Side-chain swaps in an antibody Fv modelled against a Nitrospirota nucleotidyltransferase domain protein

The starting design was an antibody Fv that sat with loops from both VH and VL against its target, a polymerase beta nucleotidyltransferase domain-containing protein from unclassified Nitrospirota.

Target sequence: MFKKERDILQKIAEKLSINRRILKAIAYGSRVRGDYRGDSDLDILVIVDKKDNEIRDNILDIFYSYELESDISFSLTIFSLEELEFNERLRSPFIENIRKEGVTFYDSEYGRKKDSLKVSS

Starting design: VH: EVKLVESGGGLVQPGGSLKLSCAASGISISSYWMSWVRQTPEKRLEWVAYINKDGSEKYYPDTVKGRFTISRDNAKNSLYLQMSSLRSEDTAMYYCAREGLLLLLSEDEYVWGAGTTVTVSS VL: DIQMTQSPSSLSASLGGKVTITCKASQDILYRLAWYQHKPGKGPRLLIQYALLRAPDIPSRFTGSGSGRDYSFSISNLEPEDIAIYYCLQRFDGDTFGGGTQLEIK

A model of the two together, with the target as the first chain:
């Protein structure tokens, strides 16, 4: 992945972190592997607690705003925790590939101990 | 083999002090948040301190704030807990822990030591 | 602070049986719940994260469920190696362990 793509994903991660219903975001596919075509999308999996129109629209608006500012095109897939558990249990090829080569750029539990204790510092 | 080994526990009177050490081998701790967790004689688990990767940020629950200080020496691959003003309720098995990065399906495990015992008694 | 009420404090069950342990949070924790197994002389072992997801290499006989404030953990087809203390851990705001459940196999 190019530095520009990583920098944009970091900015996206900050926006995603505002909504506690968003649990993780993972980049995967050819752009992460380095075997992409020049016009390939950056493949993204977003994990949420449950899917509804509100959370879907929030996620789409965040990514769309960065597509407008850059030459990066995103391909978004959104899973609920139940969908992720189901795919993991069945060893779906999609989830197995992401497990092997995915790059997490947002995790709601990263540094969570820091967030939970900052009231006392 | 990744291993965390705690030391420095012992018997101490109330009001006393102890310094616990945790030596890591098989992996560098410099890239990880580290913590101390204790298990009481009643078998309850409690967090007592957290420290970020470079040691610039340290966190404590109110039960130990002001009495315990976590620190790290990344060059020595070591974590420390300085305990002072010890109380009988601080009696516990103390564990050193490396925070895992919970990446999707490809997880680094949390790593825990085997513990060192602190007994605070008259 | 988020309180975690774990029940029961102890269990006794037969080999091959099934047990269920529950944890109730004092508020909605949005699936930020983990389950740990702890045996003497070892550090705790992560079994379940985000309430539902087994950690790597954890057998399918360990399952988690629940949402909101109410979460459950089950072990089916009990084996002698399952004798341990089990803990829930909330990671939504602060890190709070449940009080633990001692499992015995008769």
């Amino acid at each position: 992945m190019f530095k520009k793509e990583r920098d944009i994903l970091q900015k996206i991660a900050e926006k995603l972190s505002i909504n506690r219903r968003i649990l993780k975001a993972i980049a995967y596919g050819s752009r992460v592997r380095g075997d992409y075509r020049g016009d390939s999308d950056l493949d993204i999996l977003v994990i949420v607690d449950k899917k509804d129109n509100e959370i879907r629209d929030n996620i789409l608006d965040i990514f769309y705003s960065y597509e407008l500012e850059s030459d990066i095109s995103f391909s978004l897939t959104i899973f609920s925790l139940e969908e992720l558990e189901f795919n993991e249990r069945l060893r779906s090829p999609f989830i197995e590939n992401i497990r092997k080569e995915g790059v997490t750029f947002y995790d709601s539990e990263y540094g969570r101990k820091k967030d939970s204790l900052k009231v006392s510092s | 083999e990744v291993k965390l080994v705690e030391s420095g526990g012992g018997l101490v009177q109330p009001g006393g002090s102890l310094k616990l050490s945790c030596a890591a081998s098989g992996i560098s701790i410099s890239s990880y948040w580290m913590s101390w967790v204790r298990q009481t004689p009643e078998k309850r688990l409690e967090w007592v301190a957290y420290i970020n990767k470079d040691g610039s940020e340290k966190y404590y629950p109110d039960t130990v704030k002001g009495r315990f200080t976590i620190s790290r020496d990344n060059a020595k691959n070591s974590l420390y807990l300085q305990m002072s003003s010890l109380r009988s309720e601080d009696t516990a098995m103390y564990y050193c822990a490396r925070e895992g990065l919970l990446l999707l399906l490809s997880e680094d495990e949390y790593v825990w030591g085997a513990g060192t015992t602190v007994t605070v008694s008259s | 602070d988020i309180q975690m009420t774990q029940s029961p404090s102890s269990l006794s069950a037969s080999l091959g049986g099934k047990v269920t342990i529950t944890c109730k949070a004092s508020q909605d924790i949005l699936y930020r719940l983990a389950w740990y197994q702890h045996k003497p002389g070892k550090g705790p072992r992560l079994l379940i994260q985000y309430a539902l997801l087994r950690a790597p290499d954890i057998p399918s006989r360990f399952t988690g469920s629940g949402s909101g404030r109410d979460y459950s953990f089950s072990i089916s087809n009990l084996e002698p190696e399952d004798i341990a203390i089990y803990y829930c851990l909330q990671r939504f705001d602060g890190d709070t362990f449940g009080g633990g459940t001692q499992l015995e196999i008769k």

All structures and effects described here were computed, by predicting each complex and assessing its interface, and none was measured. Numbering runs sequentially along each chain.

VL Y31, Y50, L52 and L53 gathered around target L81, on a helix, while VH L104 lay against target I26 and L84. VL L30, R32 and F92 met the target's loop residue R20, and VH Y50 and Y59 rested on the target segment from K113 to K118. Each variant was compared with the parent sequence, meaning the best design up to that point.

The first variant combined VH L103F with VL L52E and came out far behind in the prediction. VH L103 had only grazed target K24 and T104, while VL L52 had rested on target L81. No reliable pose emerged. A charge beside that leucine may have been costly, but the bulkier phenylalanine could also have contributed.

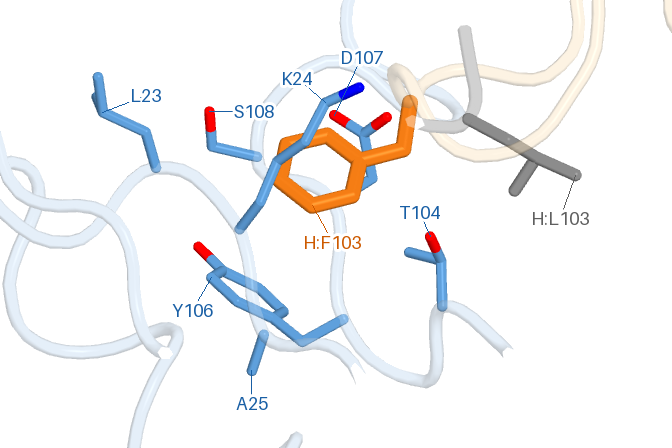
VH L103F is laid onto the earlier pose near target K24 and T104, with the old side chain gray, the new one orange and target residues blue. In every panel, a dashed line is a polar contact in that particular model; a bond that most other predictions lack is treated as absent in the text.

Pairing VH L104I with VL L53H gave a large predicted loss. Between them, the leucines had covered target I26, L81, L84 and E85, and the variant could not be placed with confidence. Isoleucine branches closer to the backbone and histidine is more polar, so either might have fitted this largely nonpolar surface poorly.

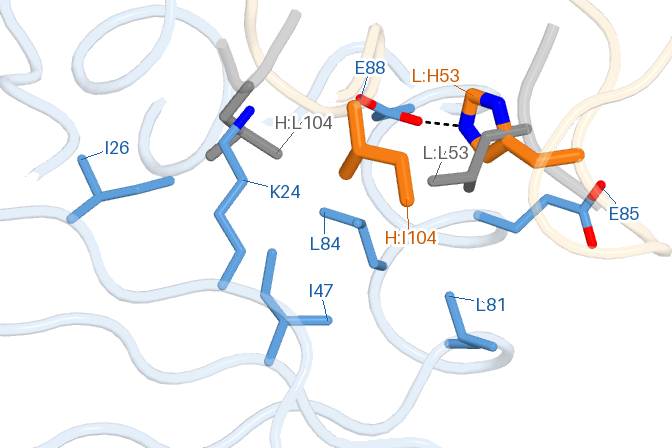
VH L104I and VL L53H are shown with target I26, L81, L84 and E85.

VH L103E, made alone, came out ahead and entered the parent sequence. The glutamate only brushed target T104, much as the leucine had, while VL L52 gained packing on target E85. A polar residue may suit so lightly engaged a position, although the contacts did not clearly explain the gain.

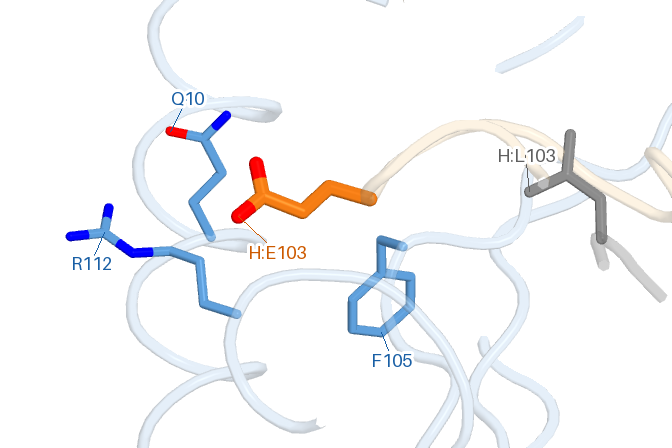
VH L103E is shown with target Q10, F105 and R112, the old binder laid onto the new pose.

With VL Y31F and VL R91A, predicted binding was stronger, and both swaps were kept. F31 retained the tyrosine's contacts with target D49 and L81 and added K50. R91 had lain against target E109 but near the like charge of K114, whereas alanine only skimmed target R20 and E109. The pose shifted: VL Y50 lost its hydrogen bonds, and VH L104 gained packing on target L23 and a backbone hydrogen bond to K24. Better packing or less repulsion could have accounted for the gain.

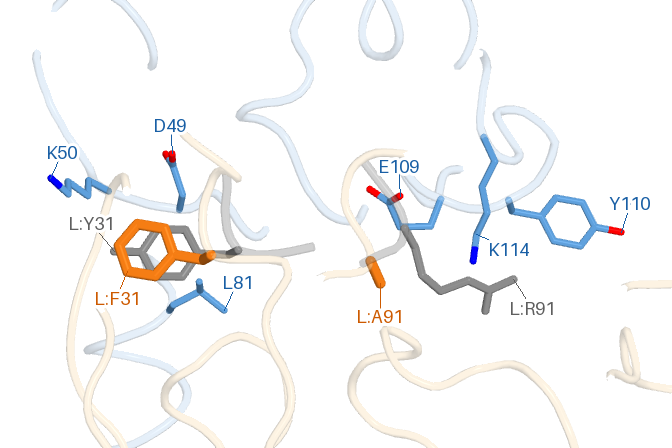
VL Y31F and VL R91A appear with target D49, K50, L81, E109 and K114.

A variant carrying VH L105K and VL Y50L fell far behind in the prediction. L105 had loosely faced a hydrophobic patch including target I26, I47 and I95, where lysine found no lasting contact. VL L50 kept target L23 and reached K24 and E109 but gave up L81. The binder moved, and VH L104 lost its new contacts. The cost of burying a charge was one plausible cause.

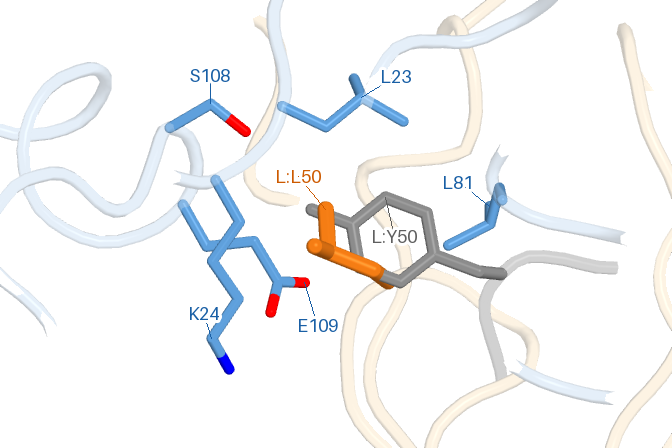
VL Y50L is drawn among target L23, K24, L81 and E109.

VL L30K together with VL Y50W weakened predicted binding. L30 had lightly touched target R20 and D49, and lysine held neither. Tryptophan kept the tyrosine's packing on target L23 and L81 and added E109. Repulsion between lysine and target R20, or the larger ring, may have been responsible.

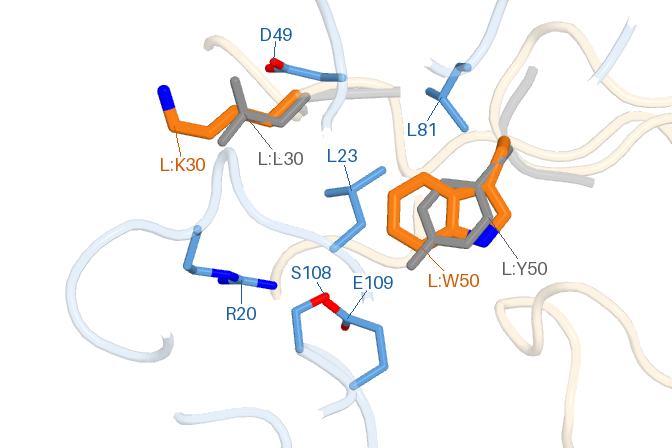
VL Y50W and VL L30K are shown with target R20, L23, D49 and L81.

A large predicted loss followed from VL Y50H with VL D93Q. Histidine reached target L81 but no longer L23. D93 had hydrogen-bonded to target S116 and the backbone of D115, whereas glutamine merely grazed S116 and V119. Both sites lost contact, so neither swap could be singled out.

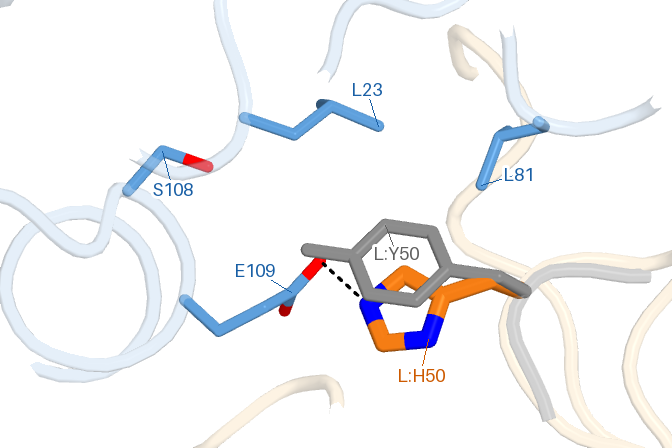
VL Y50H appears beside target L23, L81, S108 and E109.

VL L53I with VL D93Y left the prediction about level, and the parent sequence stood. Isoleucine kept target L81 and E85 and added L84. Tyrosine lay on target S116 without the aspartate's hydrogen bonds, and VH E57 gained a salt bridge to target K114. Those hydrogen bonds were apparently dispensable, or else offset.

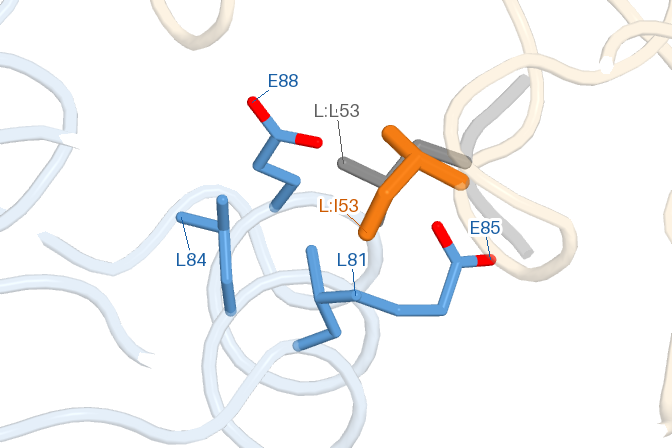
VL L53I is drawn with target L81, L84, E85 and E88.

Predicted binding was much weaker with VH L104D and VL R54Y. L104 had nestled against target strand residues L23, K24 and I47, but aspartate made no stable contact and the pose changed. At VL 54, a salt bridge to target E85 gave way to packing on E85 and R89 and a hydrogen bond to R89. A carboxylate probably suited the leucine's site poorly, though the lost salt bridge may also have mattered.

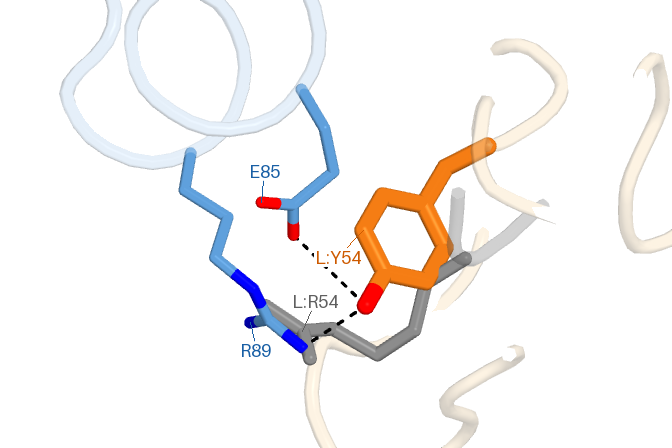
VL R54Y is shown beside target E85 and R89.

The variant with VL F31L and VL F92Y came out behind. Leucine only brushed target D49, where the ring had spanned D49, K50 and L81, and VL L52 also lost target L81. Y92 preserved the packing and backbone hydrogen bond at target R20, which suggested that the cost lay at VL 31.

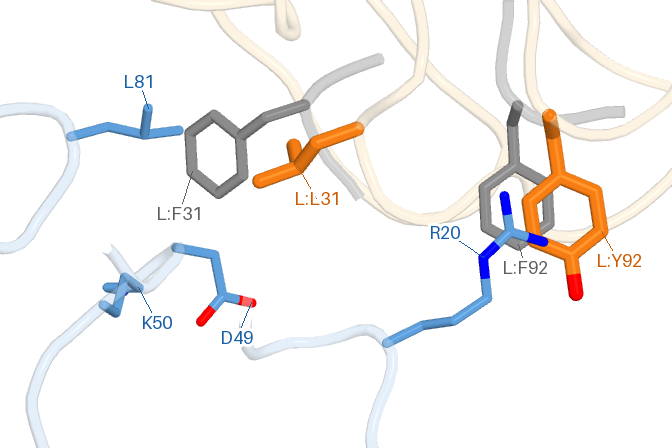
VL F92Y and VL F31L appear with target R20, D49, K50 and L81.

Combining VH W33D and VL L53E produced a predicted loss. Aspartate did not replace the tryptophan's packing on target K113. Glutamate gave up the leucine's hold on target L81 and E85 and sat near E88, probably an unfavorable place for another negative charge.

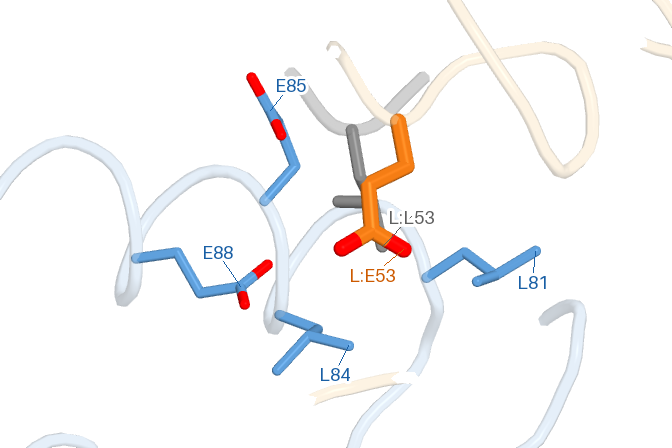
VL L53E is drawn with target L81, L84, E85 and E88.

When VH W33D was paired with VH L102N, the predicted loss was large. Packing on target K113 and E109, respectively, dwindled to glancing contacts with target K114 and Y110. The binder shifted, and VH L104 came away from target L23 and K24. The two bulky side chains may have helped to steady the parent's pose.

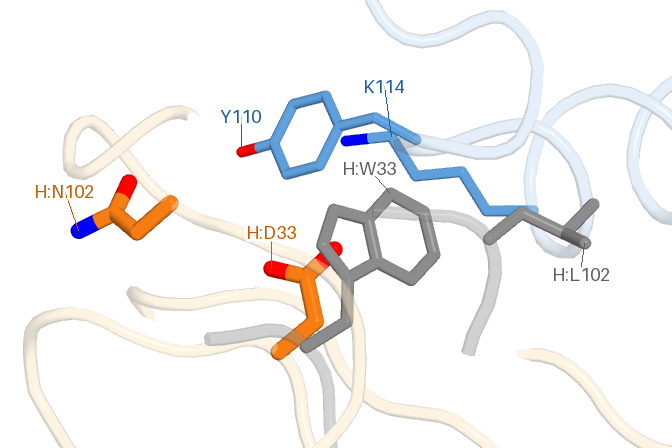
VH L102N and VH W33D are shown with target Y110 and K114, the old binder laid onto the new pose.

VH Y50E with VL Y50K finished far behind the parent sequence. The VH tyrosine had lain on target K113 and L117, and the VL tyrosine on target L23 and L81. The variant had no dependable pose, perhaps because charged side chains could not stand in for the rings against those leucines.

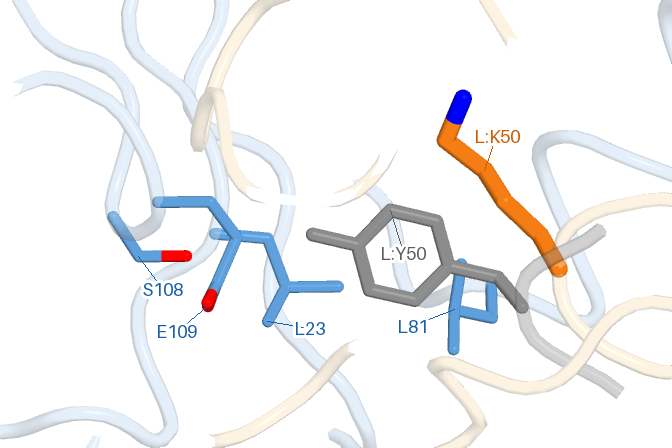
VL Y50K is laid onto the earlier pose beside target L23, L81 and E109.

The swaps VH S106D and VL R32T made predicted binding much weaker. Serine and aspartate alike only skimmed target R99. R32, however, had hydrogen-bonded to target S108 and the backbone of R20 and formed a salt bridge with E109, while threonine merely grazed R112. Losing that network was the likelier cause.

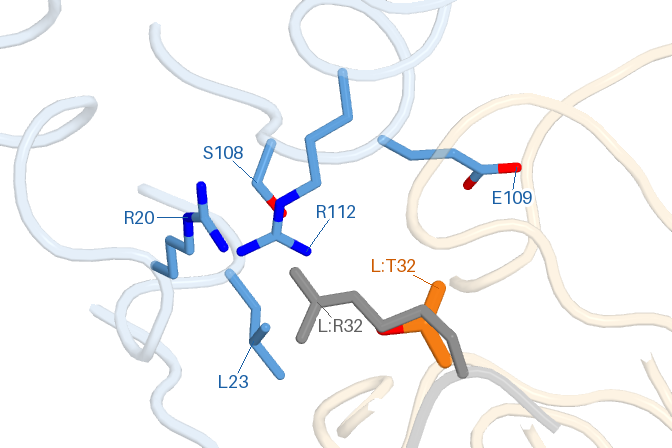
VL R32T appears among target R20, S108, E109 and R112.

VH Y50R plus VH L105A brought a large predicted loss. Arginine kept target L117 but lost K113, possibly through charge repulsion. Alanine no longer reached the hydrophobic patch and only brushed target V103. The pose moved, and VH L104 again lost target L23 and K24.

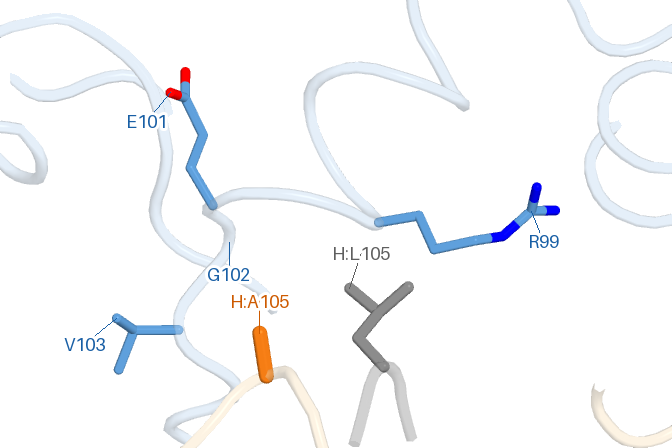
VH L105A is shown with target R99 and V103, the old binder laid onto the new pose.

VH Y110D with VL G94D gave a predicted gain, and both joined the parent sequence. Neither aspartate made a lasting target contact; the tyrosine had made none either, and the glycine had only grazed target K114, S116 and L117. Elsewhere, VH Y50 lost target L117 but hydrogen-bonded to K113, VL D95 formed a salt bridge with that lysine, and VH L105 settled onto target I26. The benefit seemed indirect, perhaps reflecting attraction to the lysine-rich target segment.

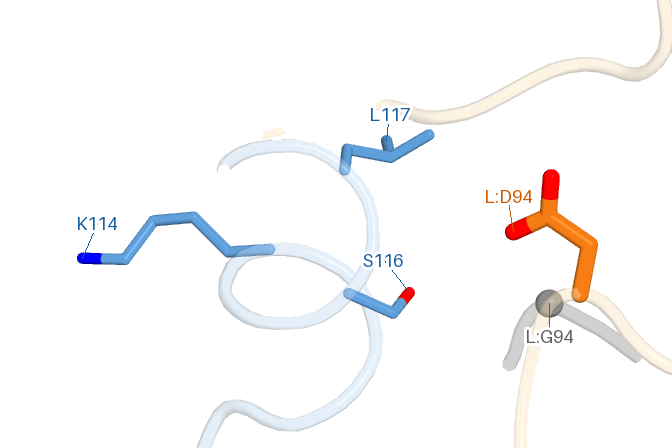
VL G94D is drawn near target K114, S116 and L117.

With VH Y50F and VH L105M, predicted binding was essentially unchanged, and neither swap was kept. Lacking the hydroxyl, phenylalanine lost the hydrogen bond to target K113 and most of the packing. Methionine retained target I26, I47, I95 and R99 and added L84 and I98. The effects may have cancelled, or both may have been small.

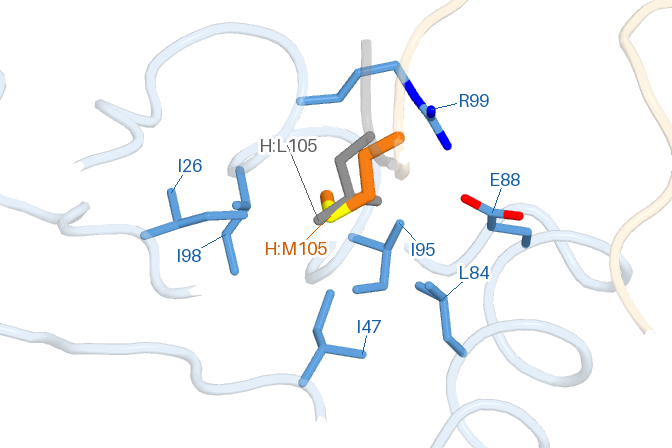
VH L105M appears among target I26, I47, L84, I95, I98 and R99.

The best design overall carried VH L103E and Y110D with VL Y31F, R91A and G94D. It came out far ahead of the start, with a confidently predicted interface.

Final design: VH: EVKLVESGGGLVQPGGSLKLSCAASGISISSYWMSWVRQTPEKRLEWVAYINKDGSEKYYPDTVKGRFTISRDNAKNSLYLQMSSLRSEDTAMYYCAREGLLELLSEDEDVWGAGTTVTVSS VL: DIQMTQSPSSLSASLGGKVTITCKASQDILFRLAWYQHKPGKGPRLLIQYALLRAPDIPSRFTGSGSGRDYSFSISNLEPEDIAIYYCLQAFDDDTFGGGTQLEIK

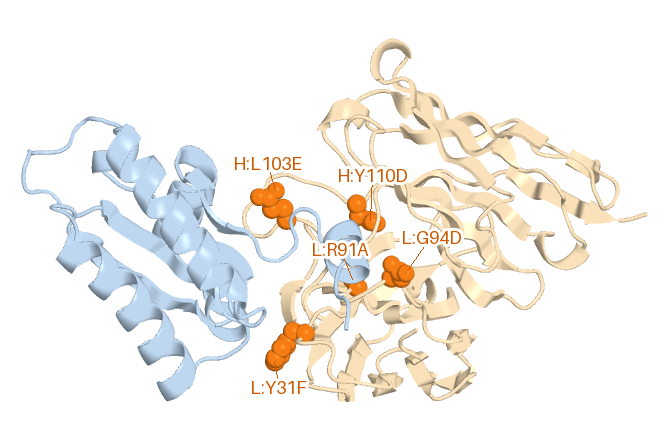
The whole final complex is shown with the target pale blue, the binder pale orange and side chains that differ from the start as orange spheres.

The predictions favored a nonpolar center. This meant leucine at VH 104 against target L23, K24, I47 and L84, and leucine or possibly methionine at VH 105 against target I26, I47 and I95. Around target L81, they favored phenylalanine at VL 31, tyrosine at VL 50 and aliphatic residues at VL 52 and 53. Complementary charges surrounded this center in the final model: VL R32 met target E109, VL R54 met target E85, and VH E103 met target K24. VL D95 paired with target K113, which VH W33 and Y50 also held, while VL L30 and F92 covered target R20.

Variants fared worse when they put charges into the nonpolar center, shrank the rings at VL 31 or VL 50, or shortened VL R32, although these swaps all came in pairs, so their separate costs remained inferences. New acidic residues were favored only at positions that had little target contact to lose.